# Fitting a helical minibinder to a DUF3572 protein

A proline, set in a helix just beyond a run of leucines and valines, is the landmark of this site. The target is a DUF3572 domain-containing protein from Pseudomonadota, possibly one domain of it, and the binder is a 74-residue design with two helices. All the structures and binding effects described here come from computation, and none has been measured.

Target sequence: MRDRDSNEDAEALALRALVWTLVEPDRAMRLLSVTGLEPHDLRARASDPTVLSAALGFLENHEPDLIACAESLGVKPEALVRAHAKLDQGEFEA

Starting binder: HNLSPEEREELRERHRRRRTLRRLREAVSLGVDHYEAYRQVIANAGDEEALREALREFEEAKRALFEAIEAFEQ

Predicted complex (target, then binder):
Amino acid sequence: MRDRDSNEDAEALALRALVWTLVEPDRAMRLLSVTGLEPHDLRARASDPTVLSAALGFLENHEPDLIACAESLGVKPEALVRAHAKLDQGEFEA
Amino acid sequence: HNLSPEEREELRERHRRRRTLRRLREAVSLGVDHYEAYRQVIANAGDEEALREALREFEEAKRALFEAIEAFEQ
């Protein structure tokens, strides 16, 4: 019933991945260019599932970045993919 | 008052998770500040020495952000 794997931590994992992306300015520039987000969106809406989903989608769209991020965070790339899917579904409705 | 040991542990974990998420959101804001400072240096840099010095300062900020990421494995 309840998953104790990485599903409960999808928001935390996405935030960690977003911080990882921002640490390298060139990568951050690509994120903002690809997603259309602005710096103030990241500050104001970091808890917004659509912002977090966009960040994970950016990584998923370029496999070398996805792999590097996963290695840096100490998780498997599949964990980032699962977090993306959960946030993209907009599951929290109730 | 009527919480079972399992319920008390779940409350502690929920509070810990909330603090963790708050710290991660703060780290995102610091990452954005770091990125905007970098853009400002690039936009205003007239020479390579000023750029190199500014980038050295960014390395320390990078390590602080990295530590925020790793704190959640403990």

Each mutant makes one replacement in the current lead, the best design so far, and is compared with it.

1. What happens on changing glycine 31 to histidine? This glycine, in the binder's first helix, just grazes the target's Leu22. The replacement is predicted to be very harmful. No reliable bound arrangement emerges, so the new contacts are unknown, but a ring may simply not fit where there was only a hydrogen.

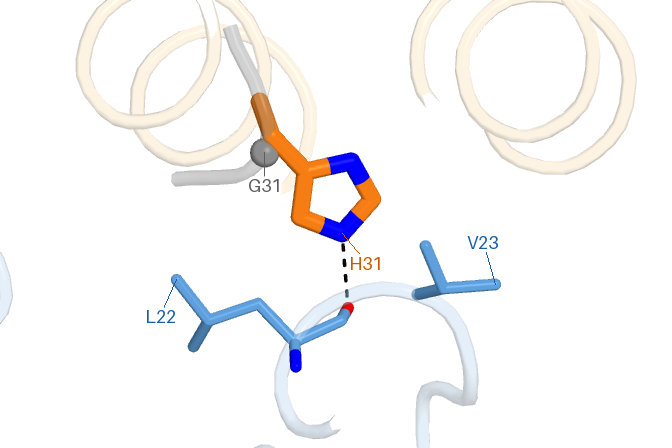
Glycine 31 to histidine near the target's Leu22 and Val23, with the old residue in gray, the new in orange and the target's residues in blue. Dashes in these pictures mark polar contacts in a single prediction; the text counts only contacts that most of the models share.

2. How does glutamate 73 to valine fare? Near the end of the binder's second helix, Glu73 forms a salt bridge with the target's Arg16. The swap is predicted to be harmless, and the lead stays. Valine only brushes Arg16, suggesting that this charge pair adds little.

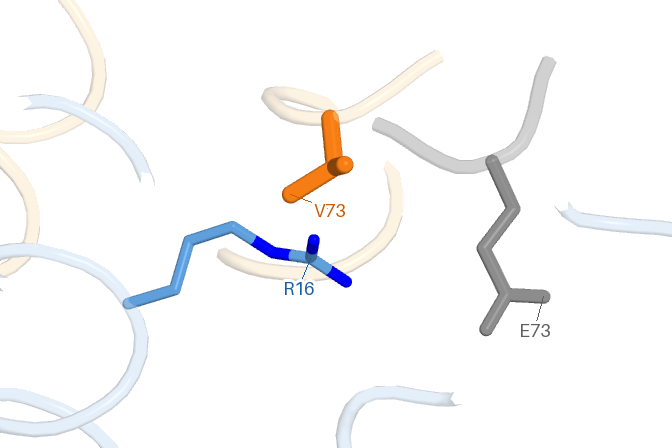
Glutamate 73 to valine beside the target's Arg16, with the old binder laid onto the new pose.

3. What about aspartate 33 to glutamate? The binder's Asp33, in the first helix, pairs with the target's Arg43. Predicted affinity hardly moves. The longer acid loses the salt bridge and makes only faint contact, perhaps tolerably because the binder's Glu36 also pairs with Arg43.

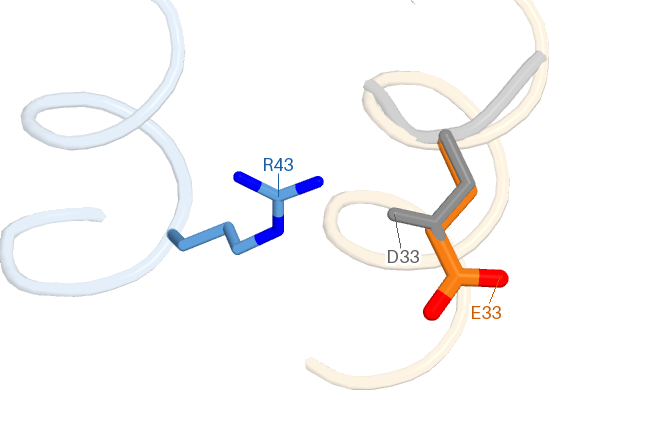
Aspartate 33 to glutamate beside the target's Arg43.

4. What does histidine 34 to tryptophan do? His34, also in the binder's first helix, rests on the target's Val23. This mutant comes out ahead in the prediction and becomes the current lead. Tryptophan covers both Val23 and the target's Pro25, and its broad ring probably suits those nonpolar side chains. Elsewhere, the binder's Tyr38 gains a hydrogen bond to the target's Asp26 and its Val28 meets the target's Leu22, while its Lys62 loses a salt bridge with the target's Glu24.

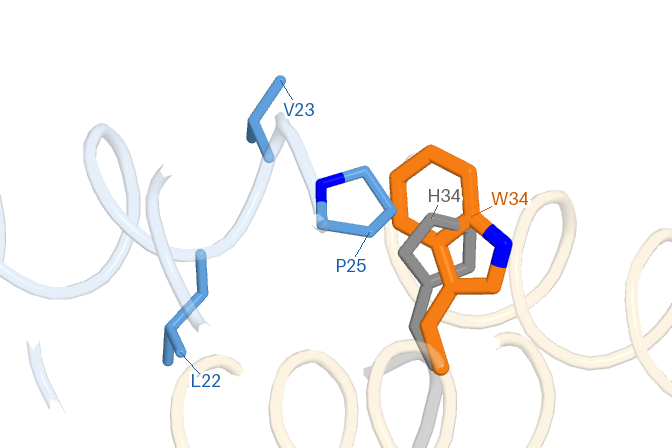
Histidine 34 to tryptophan with the target's Leu22, Val23 and Pro25.

5. What follows from phenylalanine 72 to tyrosine? Phe72, late in the binder's second helix, lightly touches the target's Val19. The mutant is level in the prediction and is not kept. Tyrosine skims the target's Arg16 and Val19, apparently giving its hydroxyl little to do.

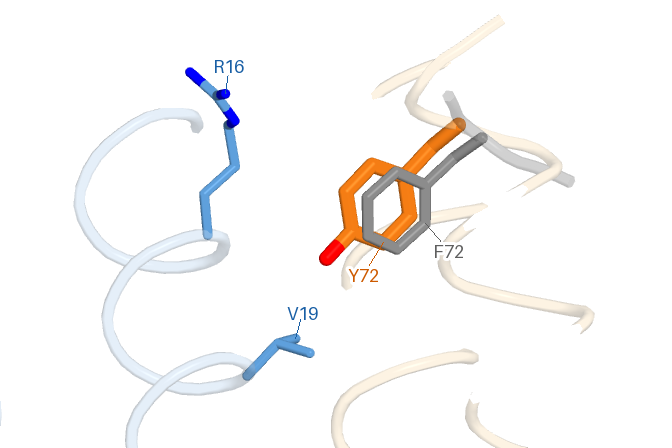
Phenylalanine 72 to tyrosine near the target's Arg16 and Val19.

6. How does the binder respond to arginine 12 to glutamate? Arg12, early in its first helix, has no lasting contact with the target. Reversing the charge is predicted to be harmless. Glutamate makes no steady contact either, which likely explains the indifference.

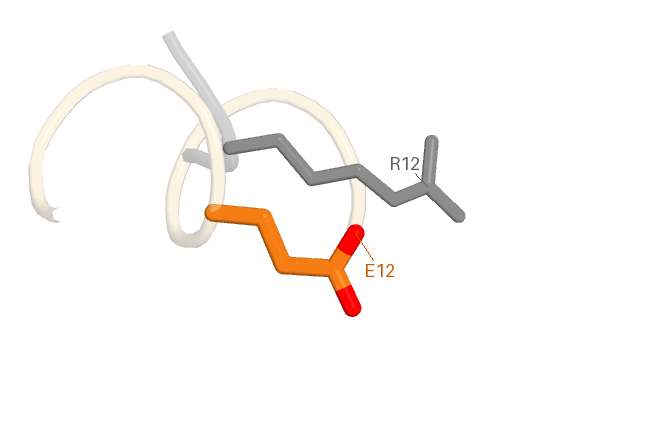
Arginine 12 to glutamate, with no target residue close enough to draw.

7. What comes of tyrosine 35 to isoleucine? From the binder's first helix, Tyr35 lies across the target's Ala28, Met29 and Leu32. The replacement is expected to reduce affinity sharply, so tyrosine stays. Isoleucine holds on to Ala28 alone. It is hydrophobic, but seems too short to span the patch, and new contacts from the binder's Trp34 to the target's Leu22 and its Arg39 to Met29 do not compensate.

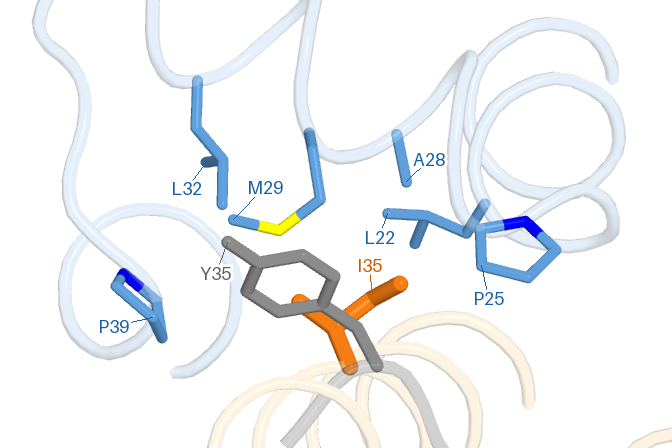
Tyrosine 35 to isoleucine among the target's Pro25, Ala28, Met29 and Leu32.

8. Where does glutamate 13 to serine leave the design? The binder's Glu13, in the first helix, makes glancing contact with the target's Arg4. No real change in affinity is expected. Serine has no steady partner, so that fleeting encounter was probably worth little.

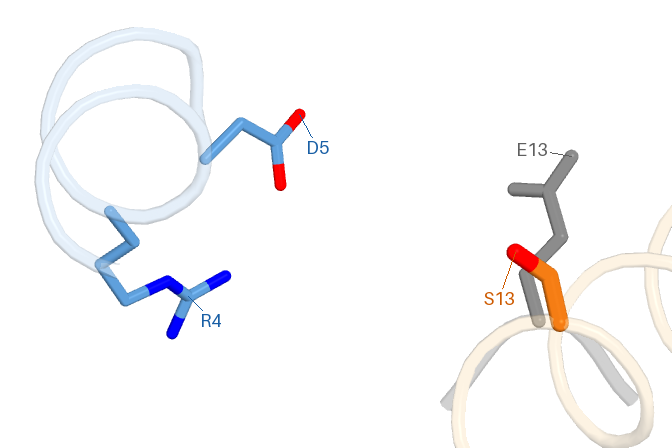
Glutamate 13 to serine near the target's Arg4 and Asp5.

9. What is the effect of leucine 65 to phenylalanine? Leu65, in the binder's second helix, sits against the target's Val23. The replacement is expected to enhance affinity, and it joins Trp34 in the current lead. Phenylalanine reaches the target's Val19 and Leu22 as well as Val23. The larger ring plausibly buries more of this greasy surface, even though the binder's Ala27 loses its contact with Val19.

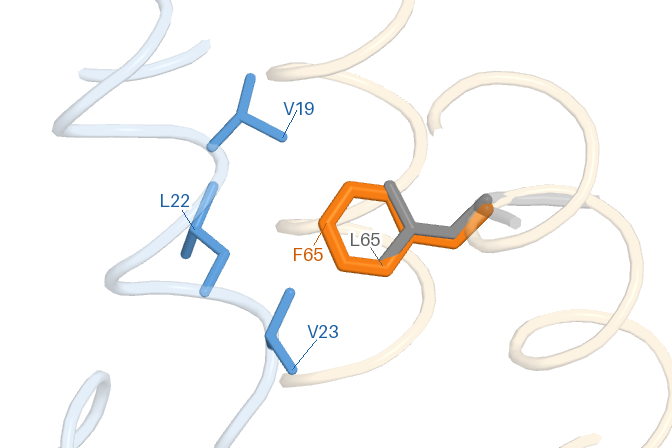
Leucine 65 to phenylalanine against the target's Val19, Leu22 and Val23.

10. How does phenylalanine 72 to tyrosine behave in this new background? The binder's Phe72 now has no consistent contact with the target. Again the prediction is a tie, and phenylalanine remains. Tyrosine does settle against the target's Val19, but an added contact need not bring a predicted gain.

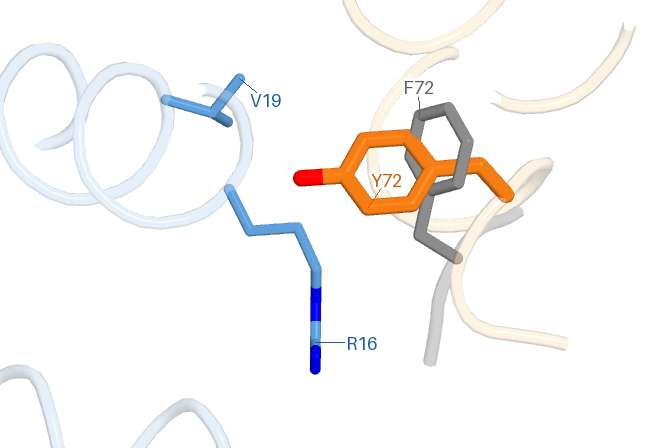
Phenylalanine 72 to tyrosine in the Phe65 design, near the target's Arg16 and Val19.

11. What happens with arginine 25 to tyrosine? In the binder's first helix, Arg25 forms a salt bridge with the target's Glu11 and leans on its Leu15 and Ala46. The replacement is predicted to be harmless, but is not adopted. Tyrosine hydrogen-bonds to Glu11, keeps both nonpolar contacts and adds the target's Ser47. It seems to do the same job, with a sizeable body for packing and a polar tip for the acid.

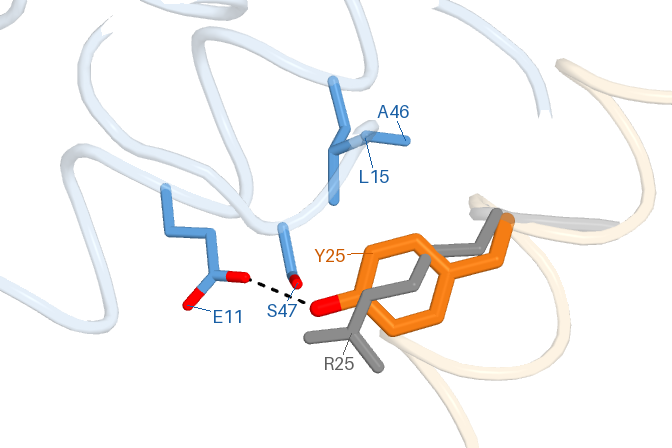
Arginine 25 to tyrosine with the target's Glu11, Leu15, Ala46 and Ser47.

12. And serine 29 to aspartate? The binder's Ser29, a turn further along, is at the edge of contact with the target's Arg43. Predicted affinity stays about the same. Aspartate remains just as marginal, so opposite charges nearby do not guarantee a salt bridge. The binder's Arg25 also loses its bridge to the target's Glu11, at no evident cost.

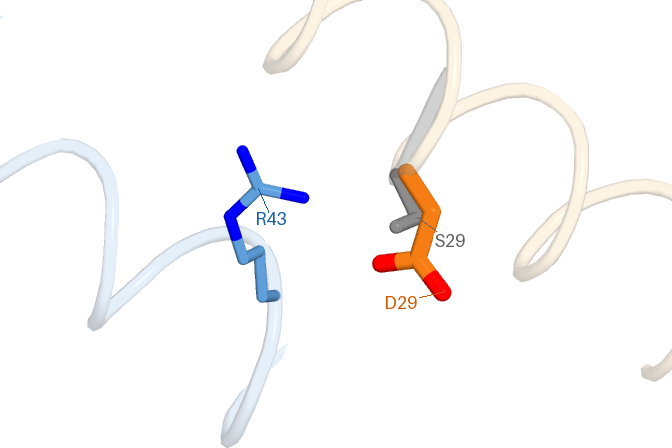
Serine 29 to aspartate near the target's Arg43.

13. What does leucine 51 to histidine bring? Leu51, in the binder's second helix, makes no regular contact with the target. The mutant comes out even in the prediction. Histidine also stays off the interface, and a new contact between the binder's Tyr38 and the target's Met29 makes no apparent difference.

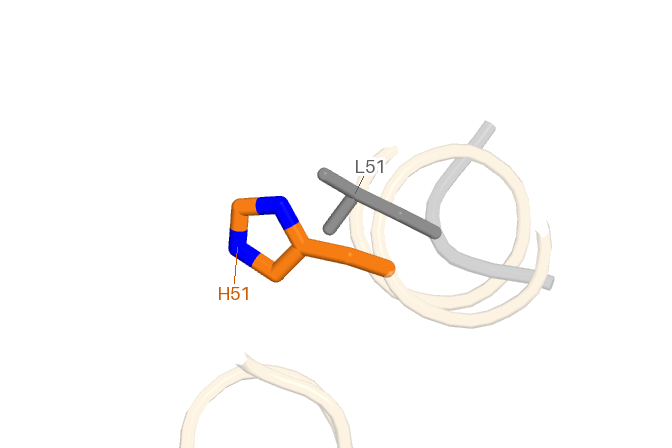
Leucine 51 to histidine, with no target residue near enough to show.

14. How does leucine 24 to glutamine turn out? From the binder's first helix, Leu24 nestles against the target's Ala12, Leu15 and Arg16. This mutant comes out behind in the prediction, and leucine stays. Glutamine retains only Leu15, probably because a polar amide is a poor match for this largely nonpolar surface. The binder's Arg17 also trades salt bridges with the target's Asp9 and Glu11 for one with its Asp5, and like charges on the two chains come close.

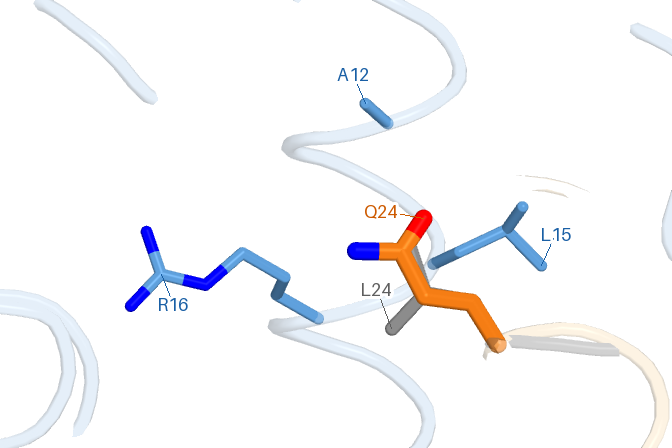
Leucine 24 to glutamine beside the target's Ala12, Leu15 and Arg16.

15. What results from phenylalanine 65 to glutamine? The binder's Phe65 covers the target's Val19, Leu22 and Val23. The replacement is predicted to be strongly harmful, so the lead keeps its ring. Glutamine scarcely reaches the two valines, and the binder's neighboring Phe66 loses Val23. Together with the leucine comparison, this suggests that the position rewards both size and nonpolar character.

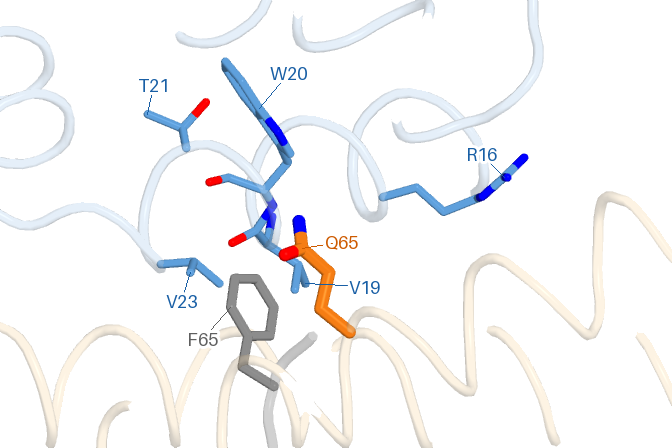
Phenylalanine 65 to glutamine near the target's Val19, Trp20 and Val23, with the old binder laid onto the new pose.

16. What about glutamate 10 to aspartate? Glu10, early in the binder's first helix, has no stable partner on the target. Shortening it is predicted to be harmless. Aspartate finds no partner either, and the binder's Arg17 stops packing against the target's Asp9 without noticeable effect.

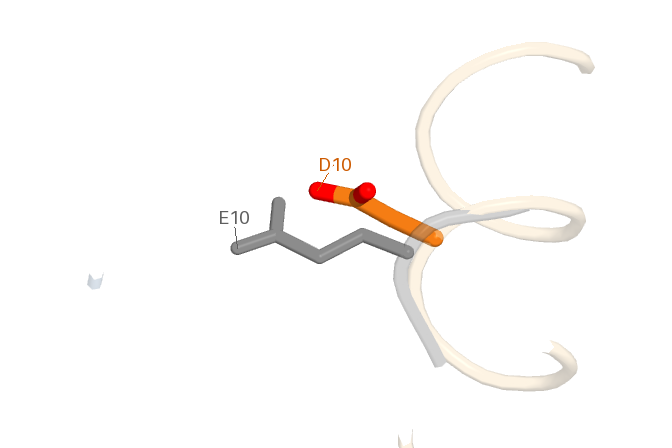
Glutamate 10 to aspartate, with no target residue within drawing range.

17. How does arginine 12 to glutamate fare with Phe65 in place? The binder's Arg12 still lacks a steady target contact. As before, affinity is expected to hold. Glutamate stays clear of the target too, so either charge seems acceptable here.

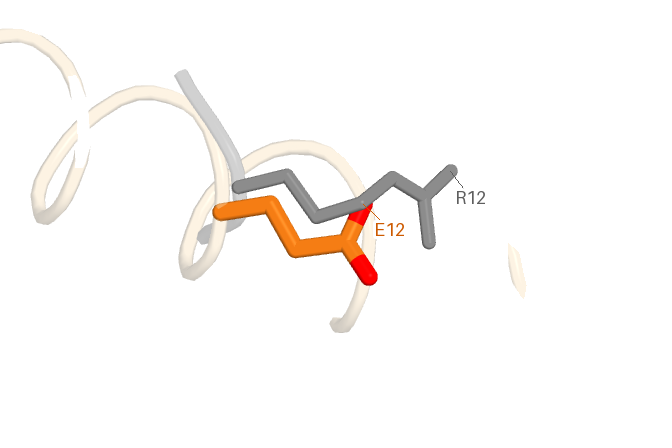
Arginine 12 to glutamate in the Phe65 design, with no target residue close enough to draw.

18. What comes of leucine 30 to alanine? Leu30 lies among interface residues in the binder's first helix, but does not consistently touch the target. Trimming it is neutral in the prediction, and the lead is unchanged. Alanine makes no steady contact either, so the leucine's bulk was probably doing little for binding.

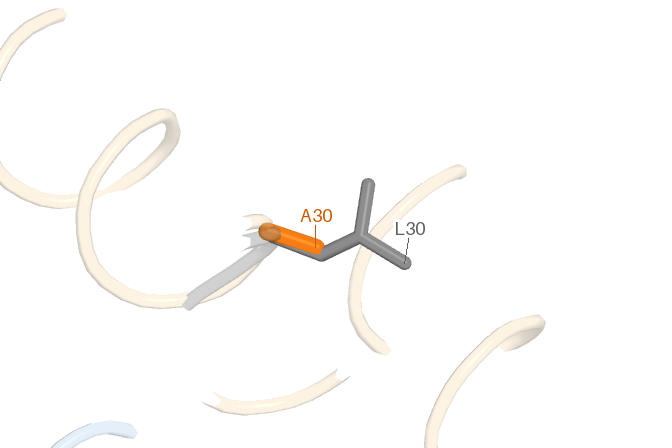
Leucine 30 to alanine, with no target residue near enough to show.

The best design carries two replacements, histidine 34 to tryptophan and leucine 65 to phenylalanine. It comes out far ahead of the starting binder in the prediction, with a confidently modelled interface.

Final binder: HNLSPEEREELRERHRRRRTLRRLREAVSLGVDWYEAYRQVIANAGDEEALREALREFEEAKRAFFEAIEAFEQ

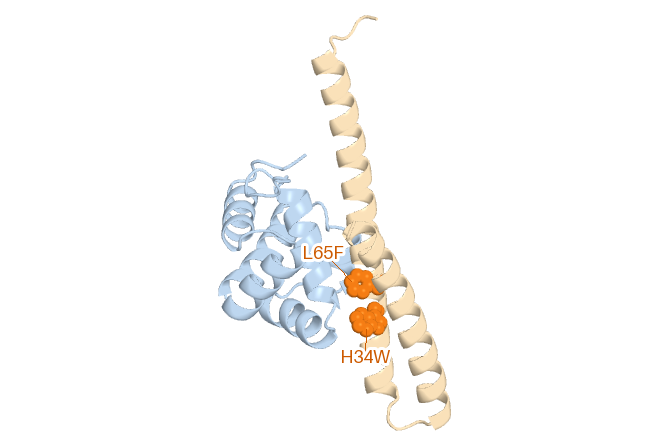
The whole final complex, with the target in pale blue, the binder in pale orange and the side chains that differ from the start as orange spheres.

The predictions favor broad hydrophobic coverage of this target's helices. That means aromatic rings at three binder positions: Phe65 over the target's Val19, Leu22 and Val23, Trp34 over its Val23 and Pro25, and Tyr35 across its Ala28, Met29 and Leu32. They also favor the binder's nonpolar Leu24 against the target's Ala12, Leu15 and Arg16. The binder's Leu21, Val28 and Val32 add further packing, though no mutant tests them.

Individual salt bridges appear more negotiable. Those from binder positions 33 and 73 can each be lost at little predicted cost, and position 25 accepts arginine or tyrosine facing the target's Glu11. What the predictions disfavor is glutamine at binder position 24 or 65, a shorter branched side chain such as isoleucine at 35, and bulk such as histidine in place of Gly31.